# Tuning a minibinder against a Streptomyces recombinase-family protein

The target is a *Streptomyces* protein containing a resolvase/invertase-type recombinase catalytic domain, and the sequence here may be just one domain of it.

Target sequence: MNQTLTHSALLPPPVYRAVPWAASRTAVSRGDTGTSERRRWLRQLRETHLRQRTGALTSCPTVLVYVLVRSSEDPGGRLAVARAHALSQGLNVAHSHVDDLWRTDPDQRPILAHALAAIRRREADGLVCVSRTDISSSDELYEHTLHLLHGAAAFLSLKHAETGL

Starting minibinder, 77 residues: MKRIYFKPDDGEFDVEAALKEVIEDMINDVKRYMKLLKEAKKKDPEEYEEVKKRFRRVIREYIEIMRMLLKLLRRRQ

Predicted complex (target, then binder):
């Protein structure tokens, strides 16, 4: 089976100082580098983890689709886009999750916690979303979620990259 | 500045743009599978059949996704 990932290395230099990302939450230079530099770094981080994890697999990766919508919103369109993205990347969708707790941070969403727990149990290799806004518009909280996925030997794939909005 | 980073985008879902993106993805996959089928045909009849089976499944899935988007598009017209 062919990998669906291209050899498109989006490897800009890291924009972080030597301070670990966890310490940056305590206010050291969080805003100094500007938003677009931080988005490029976050994209590079996610894509590096994605290549590492899919490169280590011997079979088609299995993913969970996760989308976040406003409570009154019909999720069908966002689900369709995420499913199509997974298909285009050669990823096998095991389950799809819809969350409507859009005003709540990622760590306070039971549905996201359930998806991450399934990943920790190795029921899926990664998560597919339409964009980072399915997780968080906060750079700190989004980066933390990327760390949690990487620590579980999993990846995140996005239809719309952090840099493209 | 900070408001964008704490909320999901609450703009209207652009069904037409989504459909265009799905169609483009499907076309690119068709091109890729045609190349894979050509190469498999030269090598191994079992590989050729496996690639063809996967190709049919992939196309069926794209059609299902486009049907979902078309339904949404009709609801907005």
């Amino acid at each position: 089976m062919n990998q669906t990932l291209t050899h498109s290395a989006l490897l800009p230099p890291p924009v972080y100082r030597a301070v670990p990302w966890a310490a940056s939450r305590t206010a050291v230079s969080r805003g100094d580098t500007g938003t677009s530099e931080r988005r490029r770094w976050l994209r590079q981080l996610r894509e590096t983890h994605l290549r590492q994890r899919t490169g280590a697999l011997t079979s088609c990766p299995t993913v969970l689709v996760y989308v976040l919508v406003r409570s009154s919103e019909d999720p069908g369109g966002r689900l369709a886009v995420a499913r199509a993205h997974a298909l285009s990347q050669g990823l096998n969708v095991a389950h799809s999750h819809v969350d409507d707790l859009w005003r709540t941070d990622p760590d306070q969403r039971p549905i996201l916690a359930h998806a991450l727990a399934a990943i920790r149990r190795r029921e899926a290799d990664g998560l597919v979303c339409v964009s980072r806004t399915d997780i968080s518009s906060s750079d700190e909280l989004y980066e933390h979620t990327l760390h949690l996925l990487h620590g579980a030997a999993a990846f995140l794939s996005l239809k719309h990259a952090e840099t493209g909005l | 500045m900070k408001r964008i980073y704490f909320k999901p985008d609450d703009g209207e879902f652009d069904v037409e743009a989504a459909l265009k993106e799905v169609i483009e993805d499907m076309i690119n996959d068709v091109k890729r599978y045609m190349k894979l089928l050509k190469e498999a045909k030269k090598k191994d009849p079992e590989e050729y059949e496996e690639v063809k089976k996967r190709f049919r499944r992939v196309i069926r899935e794209y059609i299902e996704i486009m049907r979902m988007l078309l339904k949404l598009l009709r609801r907005r017209q």

The site centres on the target helix running from G76 to Q89, which presents small residues (G77, A80, A84) among larger ones (V81, R83, L87). A nearby target loop supplies K159 and H160. The binder lays two helices against this surface, preceded by an N-terminal loop.

Every structure and binding outcome here is computed, not measured.

## E61V

In the binder's second helix, E61 rests against target L87. As a result of E61V, predicted affinity drops sharply, and no reliable pose emerges. Valine might seem a natural partner for leucine, but it is shorter than glutamate and less suited to helices, and either could matter. E61 stays.

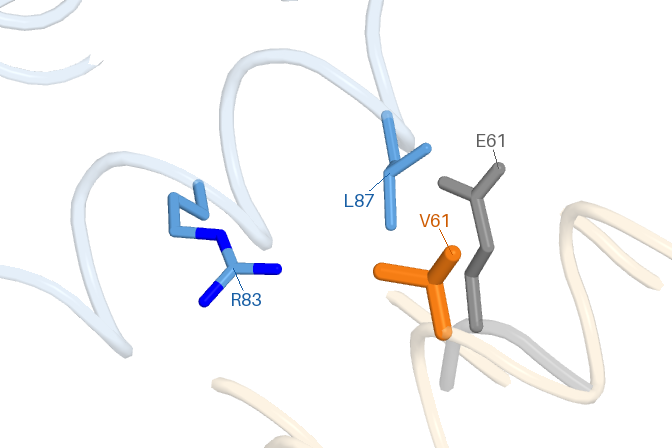
E61V beside target R83 and L87, with the old side chain gray, the new one orange and target residues blue. Here and below, any dashes link polar atoms that lie close in one sampled model; a bond that most other predictions lack is treated as absent in the text.

## V22S

Binder V22, in the first helix, sits on target A84. Should V22S be adopted, the target is expected to be held far more weakly. The binder cannot be placed with confidence, probably because a small hydroxyl side chain covers alanine's methyl group poorly. V22 stays.

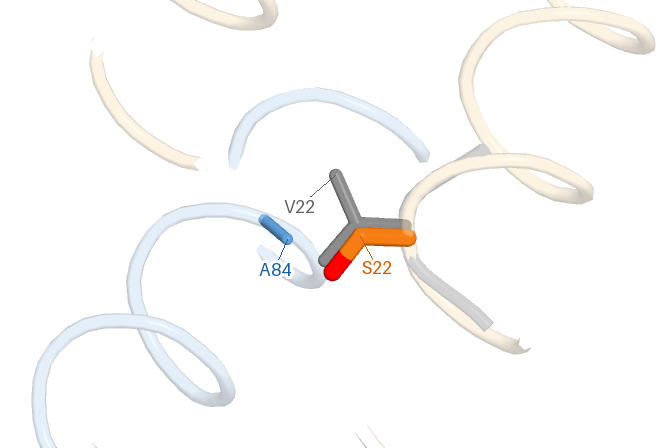
V22S beside target A84.

## K2E/F6Y

In the binder's loop, K2 has no steady partner and F6 grazes target S137. The K2E/F6Y candidate shows essentially unchanged predicted binding. Neither new residue holds a contact, and a salt bridge appearing between binder E64 and target R83 brings no evident net gain. Neither swap is kept.

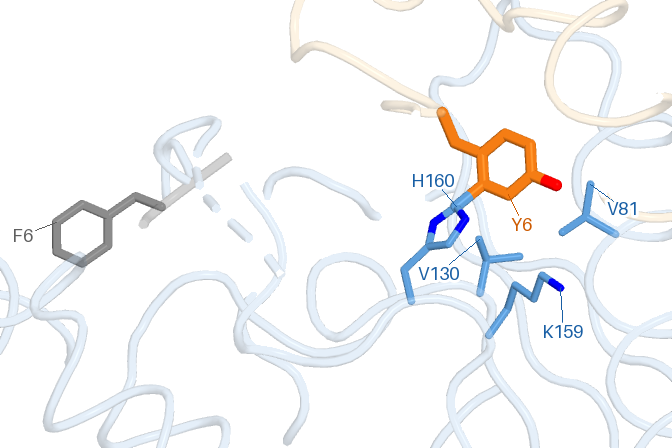
F6Y with target V81, V130, K159 and H160, the old binder overlaid on the new pose.

## D29T

Binder D29, in the first helix, brushes target L87 and S88. Set against the parent sequence, D29T is predicted to bind better. Threonine touches those residues just as lightly, but the pose shifts: binder Y62 now lies against target A84 and hydrogen-bonds to the backbone of A84 and S88, while binder F13 leaves target R78. The benefit may therefore be indirect, through better seating. D29T is carried forward.

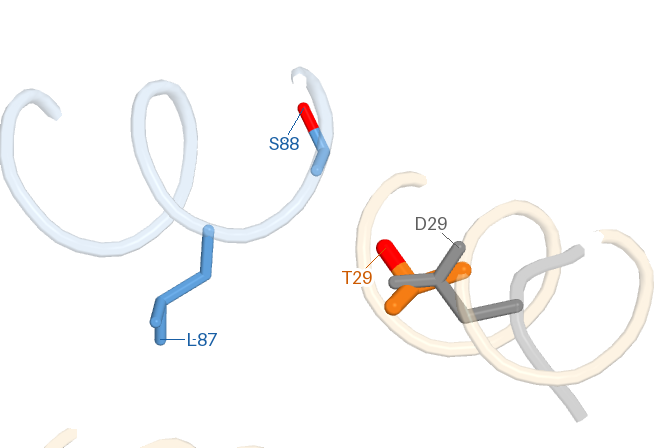
D29T beside target L87 and S88.

## R57K/Y62R

In the binder's second helix, R57 has no lasting contact, while Y62 makes those backbone hydrogen bonds and covers target A84 and L87. Should the binder carry R57K/Y62R, its modelled affinity will fall steeply. No dependable pose remains. Replacing a ring with a charge over a nonpolar patch is the likelier cause, though the swaps are not separated. Both are dropped.

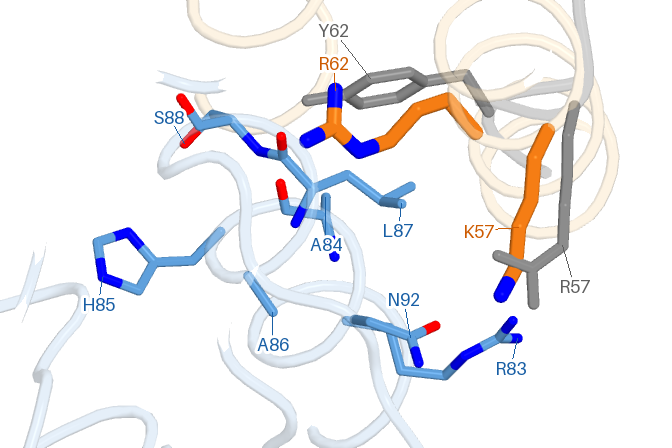
R57K/Y62R overlaid on the earlier pose, with target R83 through S88 and N92.

## E47L/Y62F

Binder E47, also in the second helix, has no regular partner, and Y62 engages target A84, L87 and S88. The predicted effect of E47L/Y62F is favorable. In a shifted pose, L47 skims target T58 and F62 lies across A84, L87 and S88. The tyrosine hydroxyl thus looks dispensable, although neither swap can take the credit alone. Both enter the parent sequence.

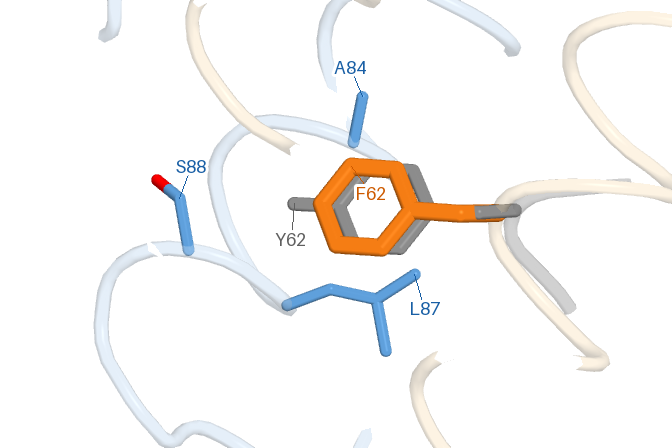
Y62F beside target A84, L87 and S88.

## R3Q/D9E

Neither R3 nor D9 in the binder's loop contacts the target consistently. With R3Q/D9E, computed affinity roughly holds. The replacements are equally unengaged, which probably explains it, although binder E21 gains packing against target H160. The parent sequence stands.

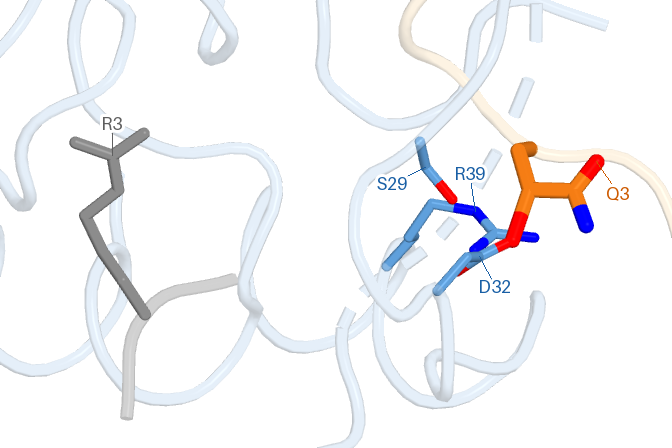
R3Q with target S29, D32 and R39, the old binder overlaid on the new pose.

## R3L

This candidate makes the binder's unpartnered R3 hydrophobic. Should R3L be adopted, the target is predicted to be held about as tightly. The pose moves, but leucine finds no stable contact, so charge here seems to matter little in this parent sequence. R3 stays.

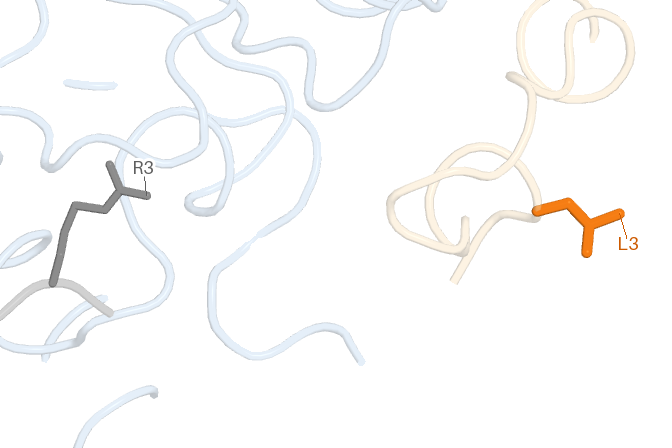
R3L, the old binder overlaid on the new pose, with no target residue near enough to draw.

## E21I/D25N

Two acids on the binder's first helix face target K159. E21 leans on it and hydrogen-bonds to target H160, while D25 forms a salt bridge with it and touches target S88. The E21I/D25N candidate shows much poorer predicted binding.

In the altered pose, I21 meets target V81, and N25 touches A84 and S88, with a hydrogen bond to K159 replacing the salt bridge. Binder A18 and V22 gain contacts, but F13 and M68 lose theirs, and binder D14 approaches the like-charged target E73. Neutralizing both acids plausibly removes an electrostatic anchor. Neither swap is kept.

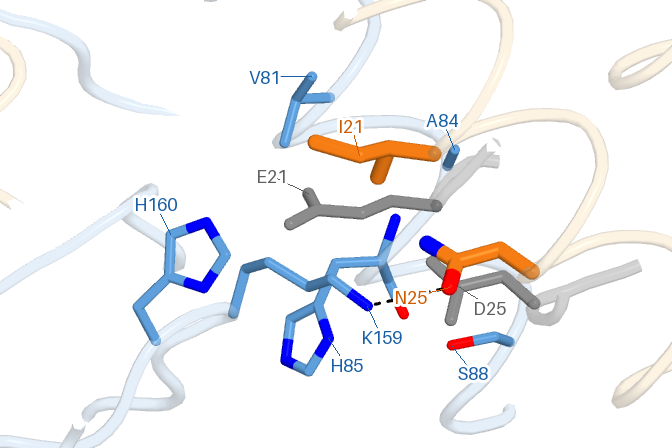
E21I/D25N with target V81, A84, H85, S88, K159 and H160.

## E21W/F62T

Binder E21 engages target K159 and H160, and binder F62 spans A84, L87 and S88. Compared with the parent sequence, E21W/F62T is predicted to be far worse, and it yields no trustworthy pose. Tryptophan trades charge for bulk, and threonine covers much less surface than a ring; either could be responsible. Both are discarded.

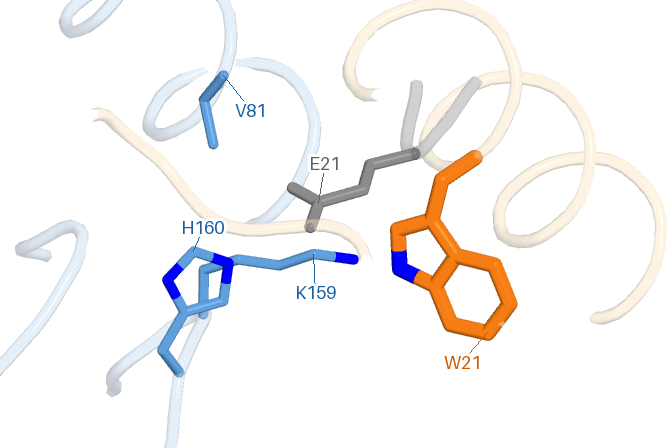
E21W overlaid on the earlier pose, with target V81, K159 and H160.

## P8T/L69M

P8 in the binder's loop lies against target R70, and L69 in its second helix against target A80. Should the binder carry P8T/L69M, its affinity is expected to fall.

T8 holds no contact, while M69 still reaches A80. As the pose shifts, binder V22, D25 and L36 gain contacts, but F13 leaves target V81 and V58 leaves target L87. A looser loop or methionine's flexibility might contribute, but the contacts do not settle it. The parent sequence stands.

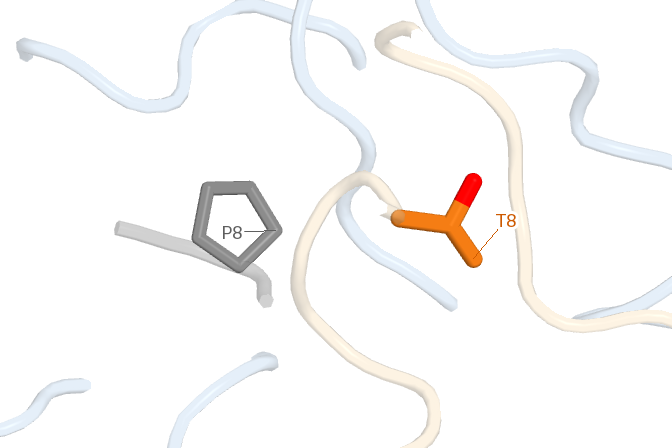
P8T, the old binder overlaid on the new pose, with no target residue near enough to draw.

## L47V

Binder L47 only just reaches target T58. The computed effect of L47V on binding is about neutral. Valine makes no steady contact, suggesting that this peripheral touch is worth little. L47 stays.

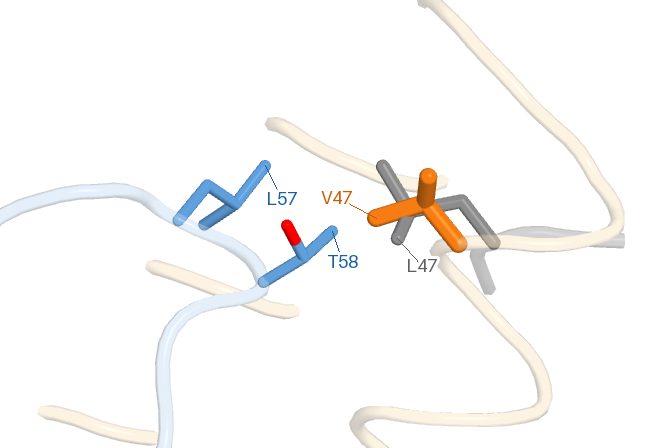
L47V beside target L57 and T58.

## E21R/R32N

On the binder's first helix, E21 meets target K159 and H160, and R32 hydrogen-bonds to the backbone of target L87 and S88. As a result of E21R/R32N, predicted affinity decreases greatly. R21 still lies against K159 and H160 but lacks the hydrogen bond, and N32 merely grazes target V15. A positive charge beside lysine and the lost backbone bonds are both plausible costs. Neither swap is kept.

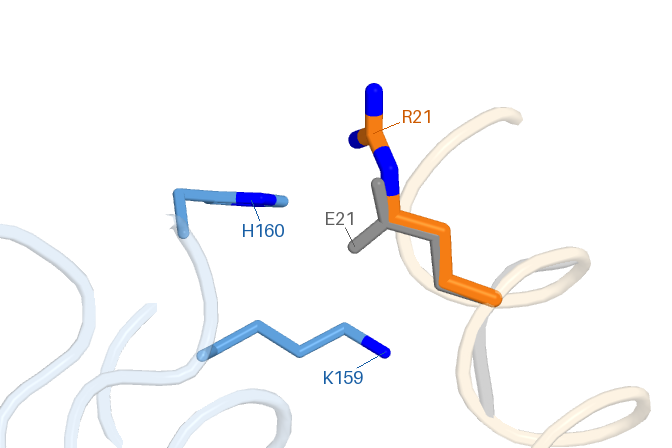
E21R with target K159 and H160, the old binder overlaid on the new pose.

## R3D/F6I

In the binder's loop, R3 is still unpartnered, while F6 now rests on target S137. Should R3D/F6I be adopted, the modelled hold on the target will be much the same. Neither new residue makes a lasting contact, so the ring's contact with S137 appears expendable. The parent sequence stands.

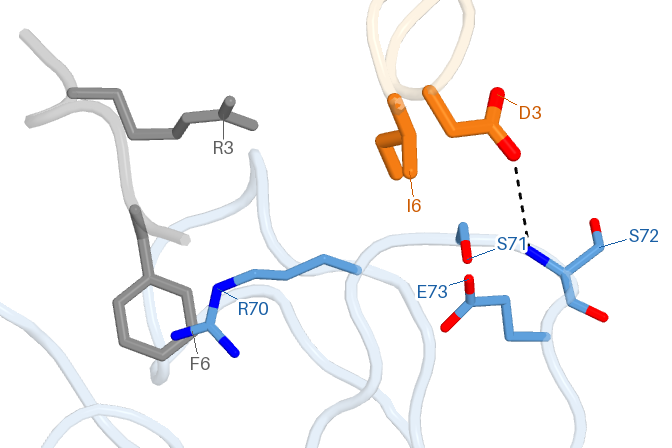
R3D/F6I with target R70, S71, S72 and E73, the old binder overlaid on the new pose.

## E21D/M68F

Binder E21 contacts target K159 and H160, and M68 in the second helix covers target G76 and A80. The E21D/M68F candidate shows better predicted binding.

D21 keeps a negative charge against K159 without the H160 hydrogen bond. F68 covers G76 and A80, whose small size may let a flat ring settle close to the helix. The pose also shifts: binder M1 reaches target R132 and T133, R3 hydrogen-bonds to the backbone of target L68, and F13 leaves target V81. The gain cannot be assigned to one swap, and both are carried forward.

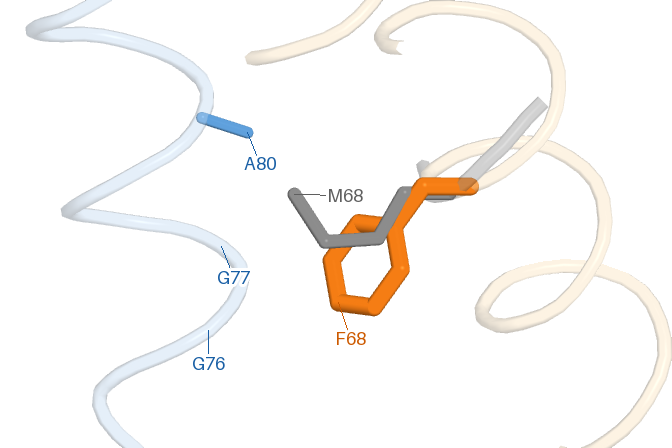
M68F beside target G76, G77 and A80.

## F13N

F13, in the binder's loop, lies on target G77 and R78. Relative to the parent sequence, F13N is computed to be far worse, with no convincing pose. A small polar amide probably cannot replace the ring's broad contact with the target helix. F13 stays.

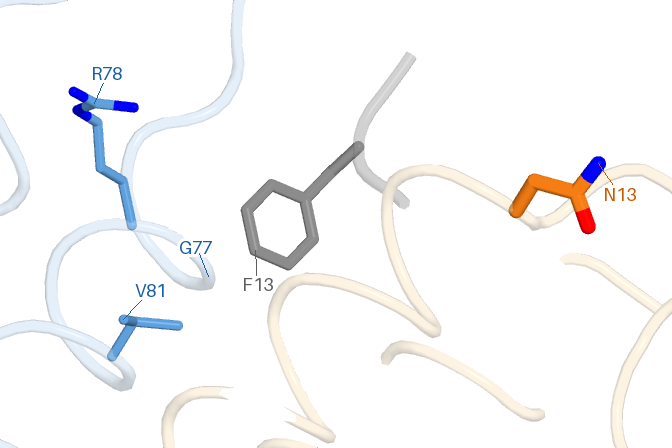
F13N overlaid on the earlier pose, with target G77, R78 and V81.

## A18L/L72R

A18 in the binder's first helix lightly touches target V81, and L72 in its second brushes target G77. Should the binder carry A18L/L72R, its predicted affinity will fall a long way.

Locally, things look attractive: L18 fits against G77 and V81, R72 forms a salt bridge with target D74, and binder F13 also meets D74. However, binder M1 and R3 lose their recently gained contacts. Added bulk may displace the N-terminus, though the contacts do not clearly explain so large a drop. Both swaps are dropped.

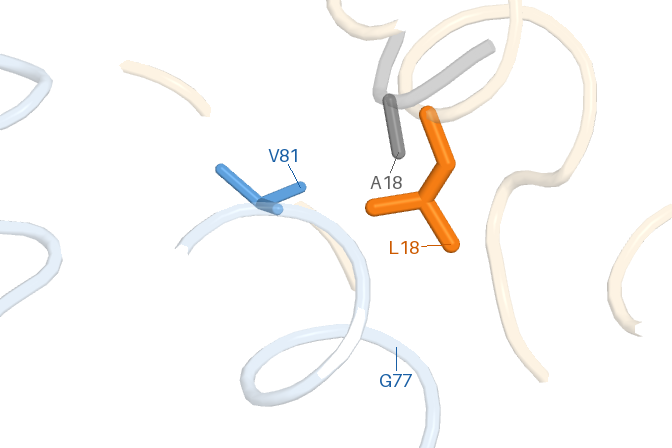
A18L beside target G77 and V81.

## What the target wants from a binder

The best design carries E21D/D29T/E47L/Y62F/M68F. It is predicted to bind far better than the start, with a confidently modelled interface.

Final sequence: MKRIYFKPDDGEFDVEAALKDVIEDMINTVKRYMKLLKEAKKKDPELYEEVKKRFRRVIREFIEIMRFLLKLLRRRQ

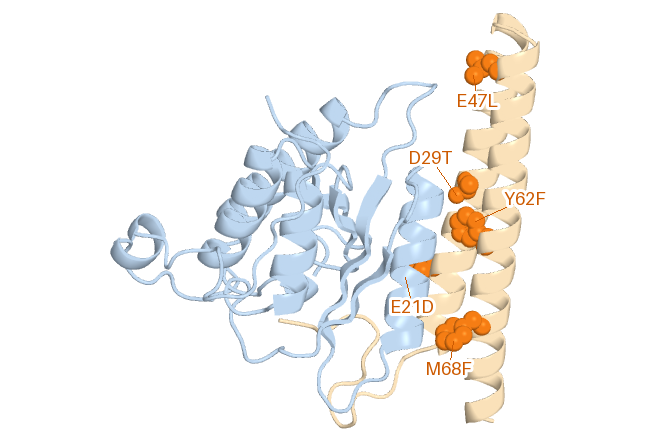
The final complex, with the target pale blue, the binder pale orange and side chains that differ from the start as orange spheres.

The predictions favor nonpolar cover along the target helix. Binder F13 lies over G77 and R78, F68 over G76 and A80, and F62 over A84, L87 and S88, with the binder's aliphatic V22, V58, I65 and L69 filling in. Single swaps support F13 and V22 directly, while the case for rings at 62 and 68 rests on paired swaps.

Around that patch, they favor acids facing the target's basic residues: aspartate or glutamate at binder position 21 and aspartate at 25 beside K159, again judged from paired swaps, and glutamate at 61, which finally pairs with R83 while resting on L87.

The changes to avoid, on these predictions, are polar replacements at binder positions 13, 22 and 62, valine at 61, loss of the acids near target K159, and the pairs A18L/L72R and P8T/L69M. Binder positions 2, 3, 6, 9 and 47 tolerate the swaps tried, but those comparisons precede the final pose, in which R3 and F6 both contact target E73.